# Substitutions in a minibinder against a Micrococcaceae SHSP domain-containing protein

Target, an SHSP domain-containing protein from Micrococcaceae: MMQTEVLRDFDRLVQRAFNTQLSSEPVHPMPMEAWKDDTGFHAEFDLPGVDAEQIDMAVEKNILTIRAERAKPADRQHIAGSERLWGHFTRELILGDHLDTESIQATYVDGVLRVDIAVAESAKPRRIQVAVGQGKKNPKEITS

Starting binder: MSKEEYLKEMKKILKYNLEQLKKSGFPKSYREKHEDKLLEFIEKVKEEDLSDEELKKLYELFKKGMEKFKKRLSEPQIVLDEEKGVEPLKLKYQ

Here is the predicted structure of the unmutated complex.
């Protein structure tokens, strides 16, 4: 008989290896759109009604994984016409080798998670403005 | 099945899956990550002192994970590539 800790270790390895949960809990993809323009790559994910603290983002070996949870309210009774998805949401983006994974920025506004990624050609150059007064500073803030 | 036979079967499944990912156009870094994590699982199975029942359960766990992986990749995966831009890729069967 396997010890509980060994079983948990193997469960974690399988989840990481296959990027999936093997539990009975449903895991849903959220709607999304991704595009490229002159500033880099962008993606938007529909996650209405999610607590921003319940959004988890991680990059591992050129895979960006987004996980979120939207819990079903426990106090609703006599529900009819239920079409909203509840539980766990996940999406991943497969990043090519030349994307600057250190530049990934995310914001969550009005139920939409926005992700921006610069191309790694030594990162997109920041615009340096010679200001007369307060010029725009880094519309995309680069923080380390 | 012996431990060696379970390990051989898992490695066979891994090799086939990697070939399908390559044929489907998935980037090399993605395929290598997948390979590394599956080899980590297989190596841990090799290293642990496991009963026949434990080995069988872990093999079923591995197969179930692979089934879910294939099902997830039957839907388009969004690949962000500097040259190709945004590209949806599916794992085209087995």

All structures and effects on binding were computed by a model, not measured.

## Trial 1: methionine in place of Lys44, proline in place of Leu80, asparagine in place of Glu82

The variant ranked worse than the starting design, which remained the incumbent. It could not be placed reliably, so its contacts were unknown. Lys44 had formed a salt bridge with target Asp9, and Leu80, in the binder's first strand, had made backbone hydrogen bonds with target Ile94 and Gly96. Proline lacks an amide hydrogen and may have disrupted that pairing, though it was not tested alone.

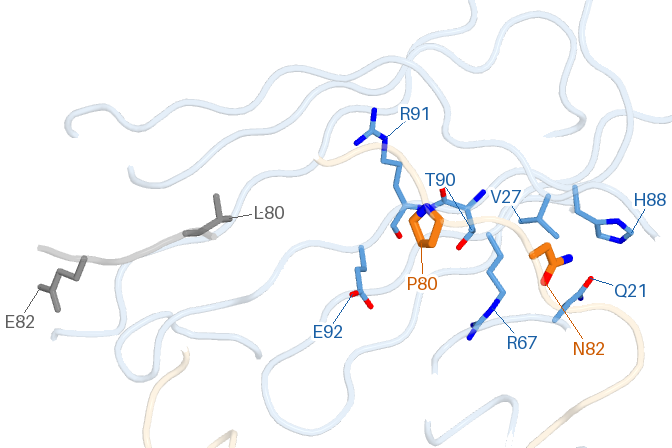
Pro80 and Asn82 overlaid on the earlier pose near target Arg91 and Glu92, with old side chains gray, new ones orange and target residues blue. These views use one predicted model apiece and draw its polar contacts as dashes; the text counts only contacts that most of the models share.

## Trial 2: asparagine in place of Lys33

Predicted affinity increased, and this variant became the incumbent. In the second helix, Asn33 kept contact with target Lys61 but left Ile63, while binder Ser29 gained a hydrogen bond to target Asn62. Removing a positive charge beside Lys61 plausibly helped.

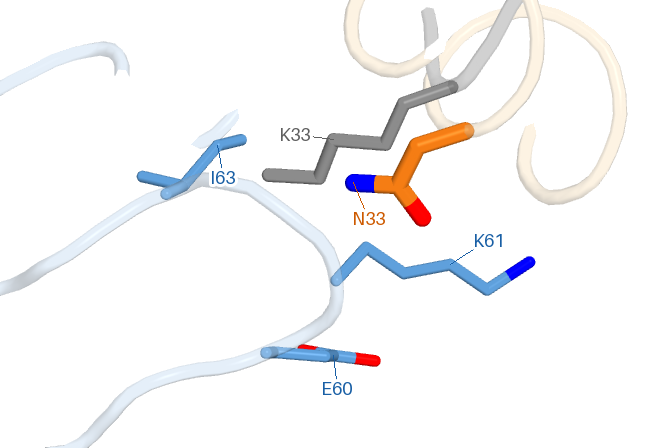
Asparagine in place of Lys33, with target Glu60, Lys61 and Ile63.

## Trial 3: tryptophan in place of Met66

The modelled interface improved, and Trp66 was carried forward. Both residues reached target Phe18 from the third helix, but the broad indole ring may have enclosed it better. Binder Leu61 and Lys64 also gained contact with target Leu22.

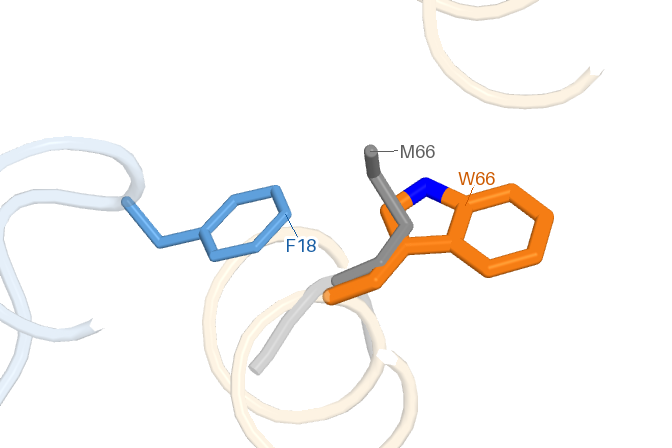
Tryptophan in place of Met66, with target Phe18.

## Trial 4: leucine in place of Tyr30, tyrosine in place of His34, tryptophan in place of Lys37

These second-helix substitutions ranked far worse. Leu30 preserved contact with target Ile63 and Ile94, but Tyr34 lost histidine's hydrogen bond to the target's Ala17 backbone and its contact with Phe18. Trp37 gave up a salt bridge with target Glu60. Any of these losses could have contributed.

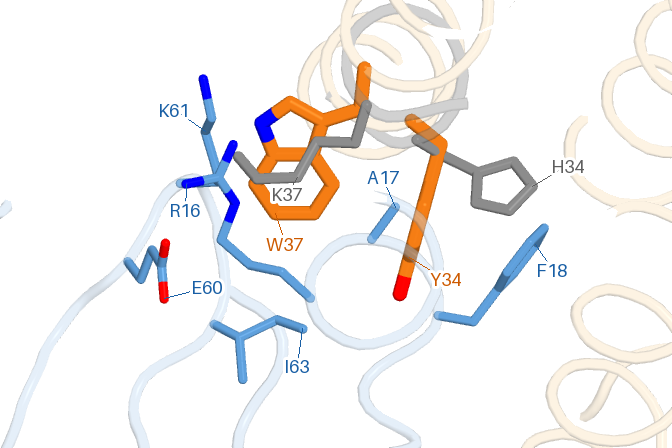
The Tyr34 and Trp37 substitutions, with target Arg16, Ala17 and Phe18.

## Trial 5: methionine in place of Glu40

Predicted affinity was essentially unchanged, so the incumbent stood. Glu40, in the second helix, had rested against target Leu13. Methionine only grazed it, suggesting that little of the added hydrophobic surface was buried.

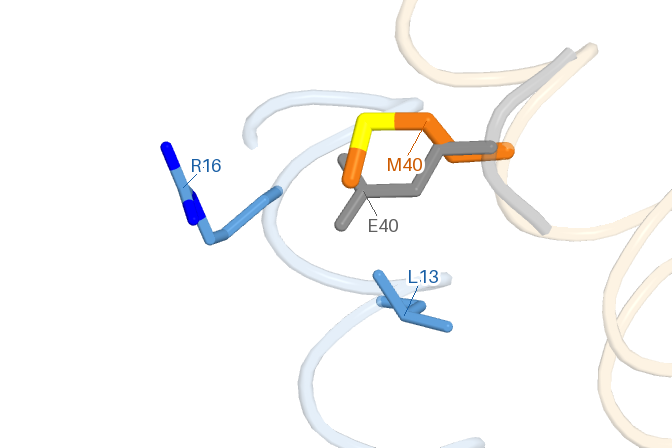
Methionine in place of Glu40, with target Leu13 and Arg16.

## Trial 6: glutamate in place of Lys57, lysine in place of Arg72, proline in place of Val86

Together these were predicted to stabilize the complex, and all were kept. Glu57 brushed the target's N-terminus, while Lys72 retained arginine's salt bridge with target Glu92. In the second strand, Pro86 met target Ala34, Trp35 and Phe41, as valine had. Proline may have stiffened that segment, but the contacts did not explain the gain.

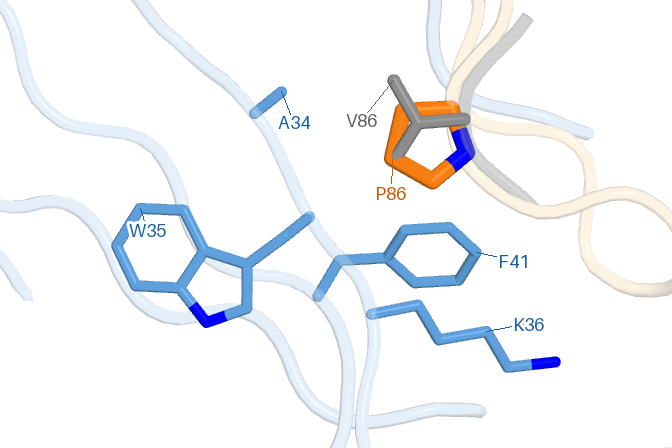
Proline in place of Val86, with target Ala34, Trp35 and Phe41.

## Trial 7: tyrosine in place of Asn33, leucine in place of Glu82, glutamine in place of Pro86

The modelled interface deteriorated sharply. Tyr33 gained a hydrogen bond to target Glu60, and Leu82 reached target Phe41 and Val119. Gln86, however, withdrew from target Ala34 and Trp35, perhaps because a polar amide suited that nonpolar patch poorly.

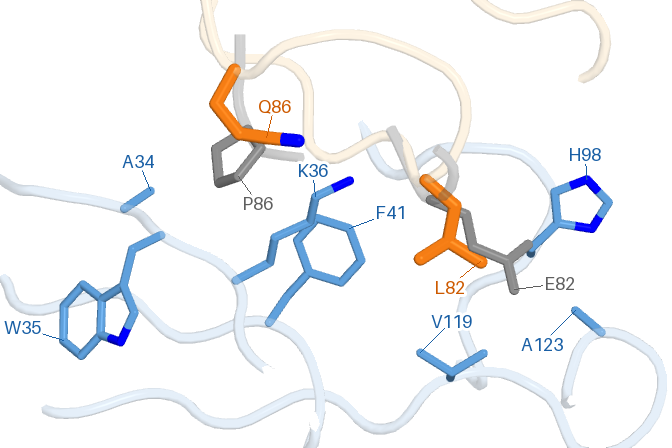
The Leu82 and Gln86 substitutions, with target Trp35, Phe41 and Val119.

## Trial 8: tryptophan in place of Phe26, histidine in place of Leu38, asparagine in place of Pro86

This combination decreased predicted affinity. Trp26 still touched target Ile94, and His38 still met target Ala17 and Phe18, although it brought polar atoms to a hydrophobic surface. Asn86 lost proline's contacts and only skimmed target Lys36. Either polar replacement might have been costly.

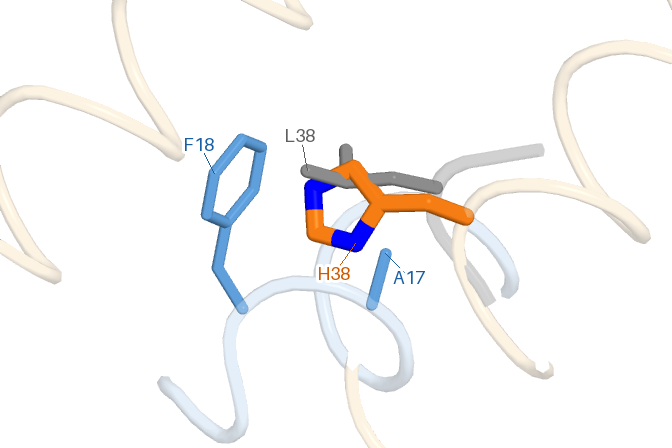
Histidine in place of Leu38, with target Ala17 and Phe18.

## Trial 9: threonine in place of Val45, leucine in place of Lys68, aspartate in place of Glu82

The variant ranked about level with the incumbent and was not kept. Thr45 lost target Phe10, and Leu68 lost target Leu22. Asp82, in a loop, added a hydrogen bond to the target's His98 backbone, possibly offsetting those losses.

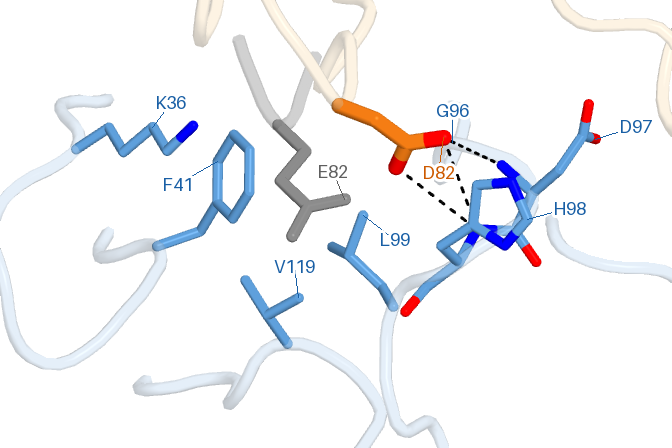
Aspartate in place of Glu82, with target Lys36, Gly96 and His98.

## Trial 10: asparagine in place of Leu61

Predicted affinity hardly moved, and leucine stayed. This third-helix position exchanged hydrophobic contact with target Phe10 and Val14 for a hydrogen bond to Asp11 and contact with Leu22, apparently an even trade.

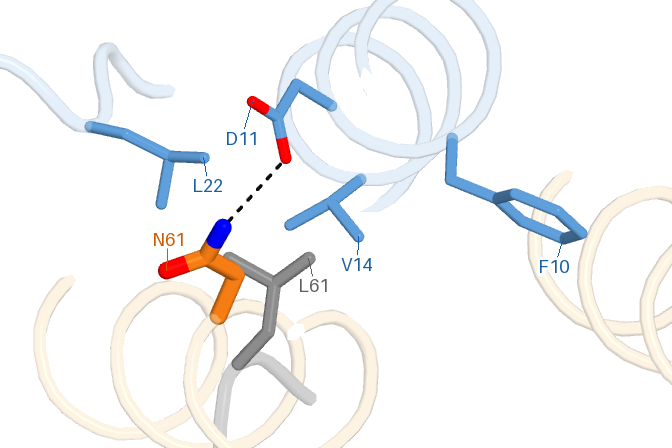
Asparagine in place of Leu61, with target Phe10, Asp11, Val14 and Leu22.

## Trial 11: lysine in place of Asn33, lysine in place of Glu57, valine in place of Pro86

Restoring these starting residues was predicted to destabilize the complex greatly. The contacts changed too little to explain why: Lys33 and Val86 kept their predecessors' partners, and Lys57 lost only a faint touch on the target's N-terminus. Renewed repulsion from target Lys61 and a more flexible strand were possible causes.

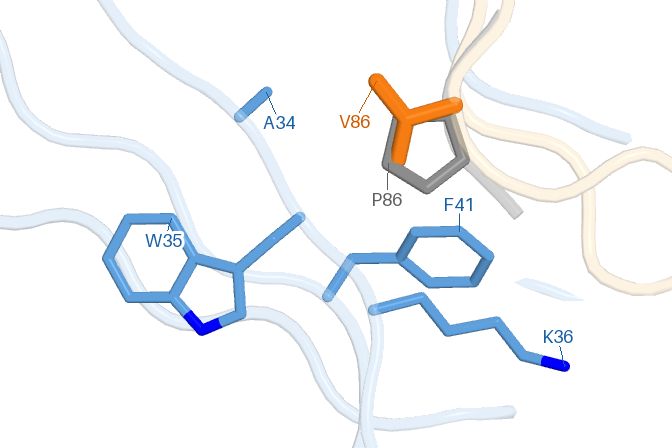
Valine in place of Pro86, with target Ala34, Trp35 and Phe41.

## Trial 12: leucine in place of Pro27

This substitution alone ranked far worse. Pro27, in the loop before the second helix, had lain against target Ile94 and Gly96, whereas leucine found no lasting partner. Binder Ser29 also lost its hydrogen bond to target Asp97, and binder Tyr30 lost target Ile94, suggesting that proline's rigid ring had positioned its neighbours.

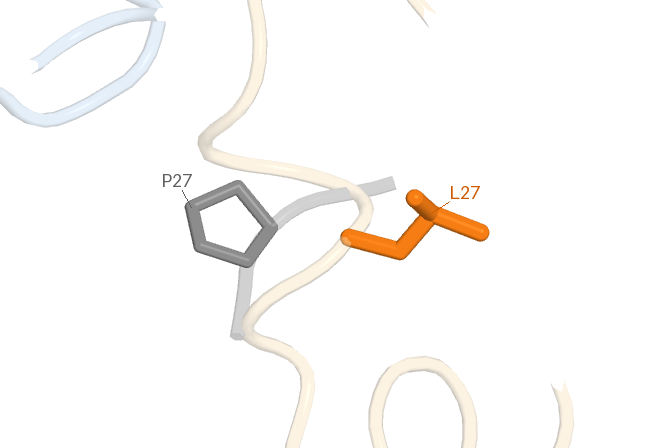
Leucine in place of Pro27, with the old binder overlaid on the new pose.

## Trial 13: leucine in place of Lys37, valine in place of Leu38, valine in place of Glu87

The modelled interface improved, giving a new incumbent. Leu37 kept contact with target Arg16 and Ala17 without holding a positive charge near the arginine. Val38 retained target Phe18, and position 87 had no persistent contact before or after. Relief of repulsion was a plausible explanation, though no variant isolated it.

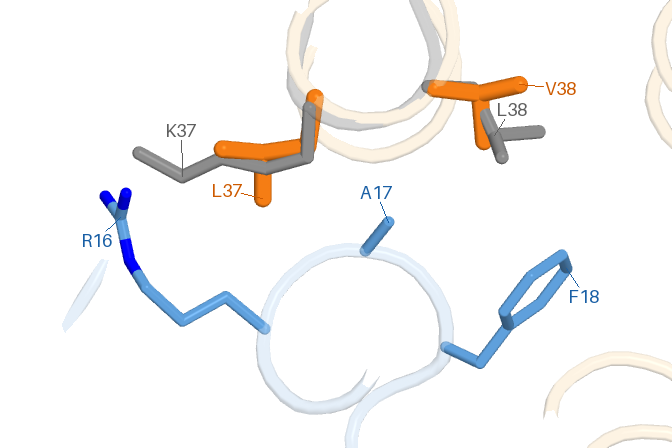
The Leu37 and Val38 substitutions, with target Arg16, Ala17 and Phe18.

## Trial 14: isoleucine in place of Leu80, tryptophan in place of Glu82, tyrosine in place of Pro86

Predicted affinity decreased steeply. Ile80 preserved the strand pairing, but Trp82 lost glutamate's hydrogen bonds to the backbone of target Asp97 and His98. Tyr86 made only glancing contact with target Ala34 and Phe41. The large rings may have fitted poorly here.

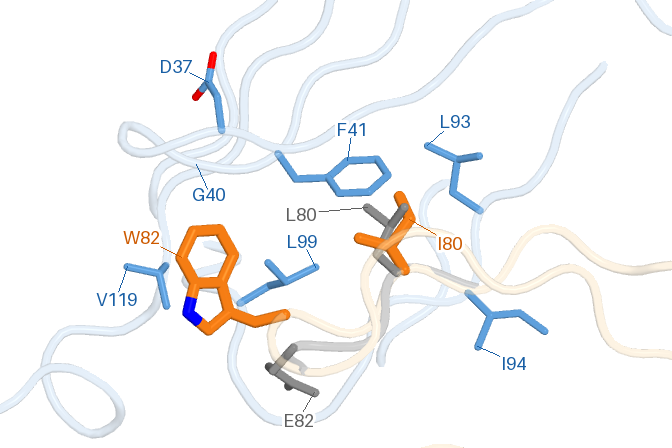
The Ile80 and Trp82 substitutions, with target Phe41, Ile94 and Val119.

## Trial 15: proline in place of Glu82

The ranking was much the same, and glutamate was retained. Proline kept the backbone hydrogen bond to target Lys36 but lost the bonds to Asp97 and His98. These therefore seemed dispensable, and unlikely by themselves to explain the previous trial.

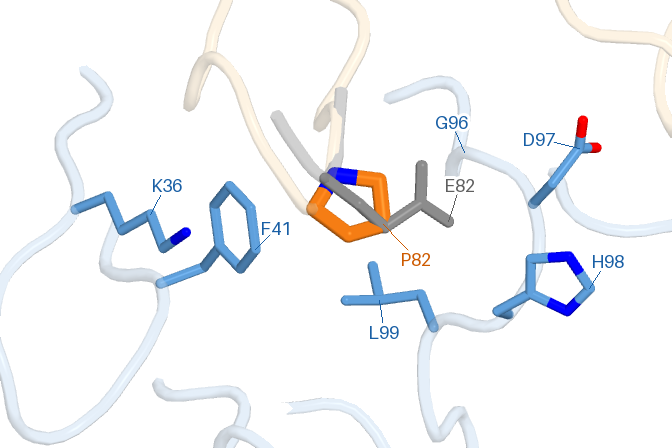
Proline in place of Glu82, with target Lys36, Asp97 and His98.

## Trial 16: isoleucine in place of Phe26, arginine in place of Lys28, serine in place of Lys68

The modelled interface held steady, and the incumbent remained. Ile26 still met target Ile94, and Arg28 stayed at the fringe near target Asp97. Ser68 lost target Leu22 and Ser23, but its hydrogen bond to Thr20 may have compensated.

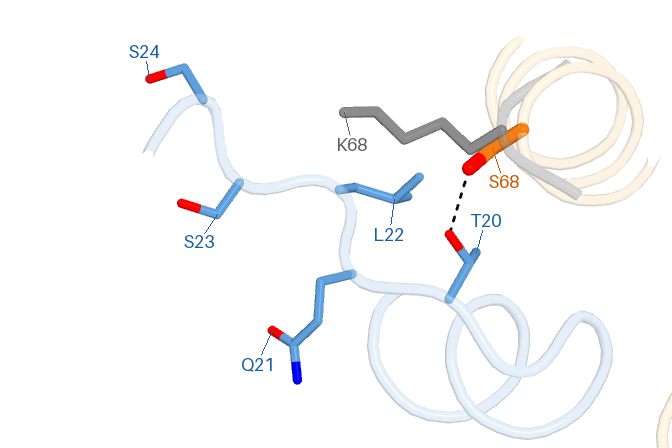
Serine in place of Lys68, with target Thr20, Leu22 and Ser23.

## Trial 17: threonine in place of Val45

Predicted affinity stayed about the same, and valine was kept. Threonine lost contact with target Phe10 and scarcely reached Leu13. As in trial 9, this second-helix position appeared to contribute little.

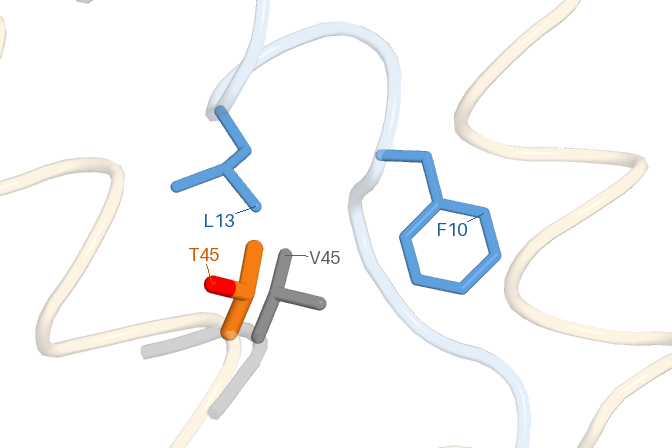
Threonine in place of Val45, with target Phe10 and Leu13.

## The final design and what the target wants

The best design came from trial 13 and ranked far better than the start. It carried Asn33, Leu37, Val38, Glu57, Trp66, Lys72, Pro86 and Val87, and its interface was predicted with confidence.

Final binder: MSKEEYLKEMKKILKYNLEQLKKSGFPKSYRENHEDLVLEFIEKVKEEDLSDEELKELYELFKKGWEKFKKKLSEPQIVLDEEKGPVPLKLKYQ

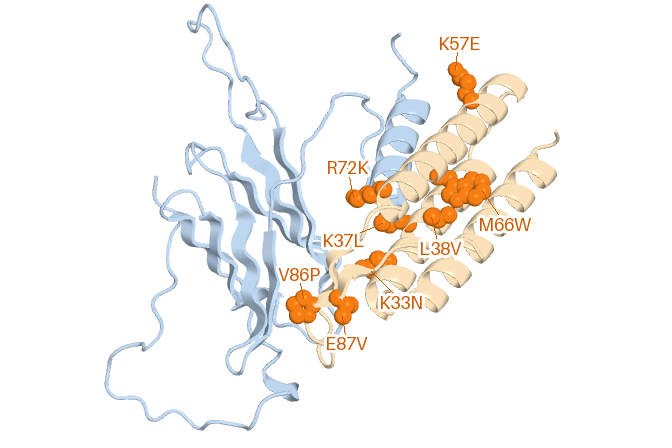
The final complex, with the target pale blue, the binder pale orange and side chains that differ from the start as orange spheres.

The predictions favored hydrophobic cover for the target's helix. Binder Val38, Phe62, Trp66 and Phe69 gathered around target Phe18, while binder Phe41 covered target Phe10, Leu13 and Val14. Along the target's strand, binder Ile78 and Leu80 supplied backbone pairing at Ile94, with binder Pro27 and Tyr30 resting against that residue. Binder His34 added a hydrogen bond to target Ala17, and binder Lys72 a salt bridge with target Glu92.

Single substitutions gave the firmest predicted preferences: proline at 27, neutral asparagine over lysine at 33, and a large aromatic ring at 66. Grouped substitutions suggested leucine at 37 and compact proline at 86, while positions 40, 45, 61, 68 and 82 tolerated some change. The predictions argued against positive charge beside target Lys61 and, more tentatively, against positive charge beside target Arg16, proline at binder position 80, and polar or bulky side chains at 86.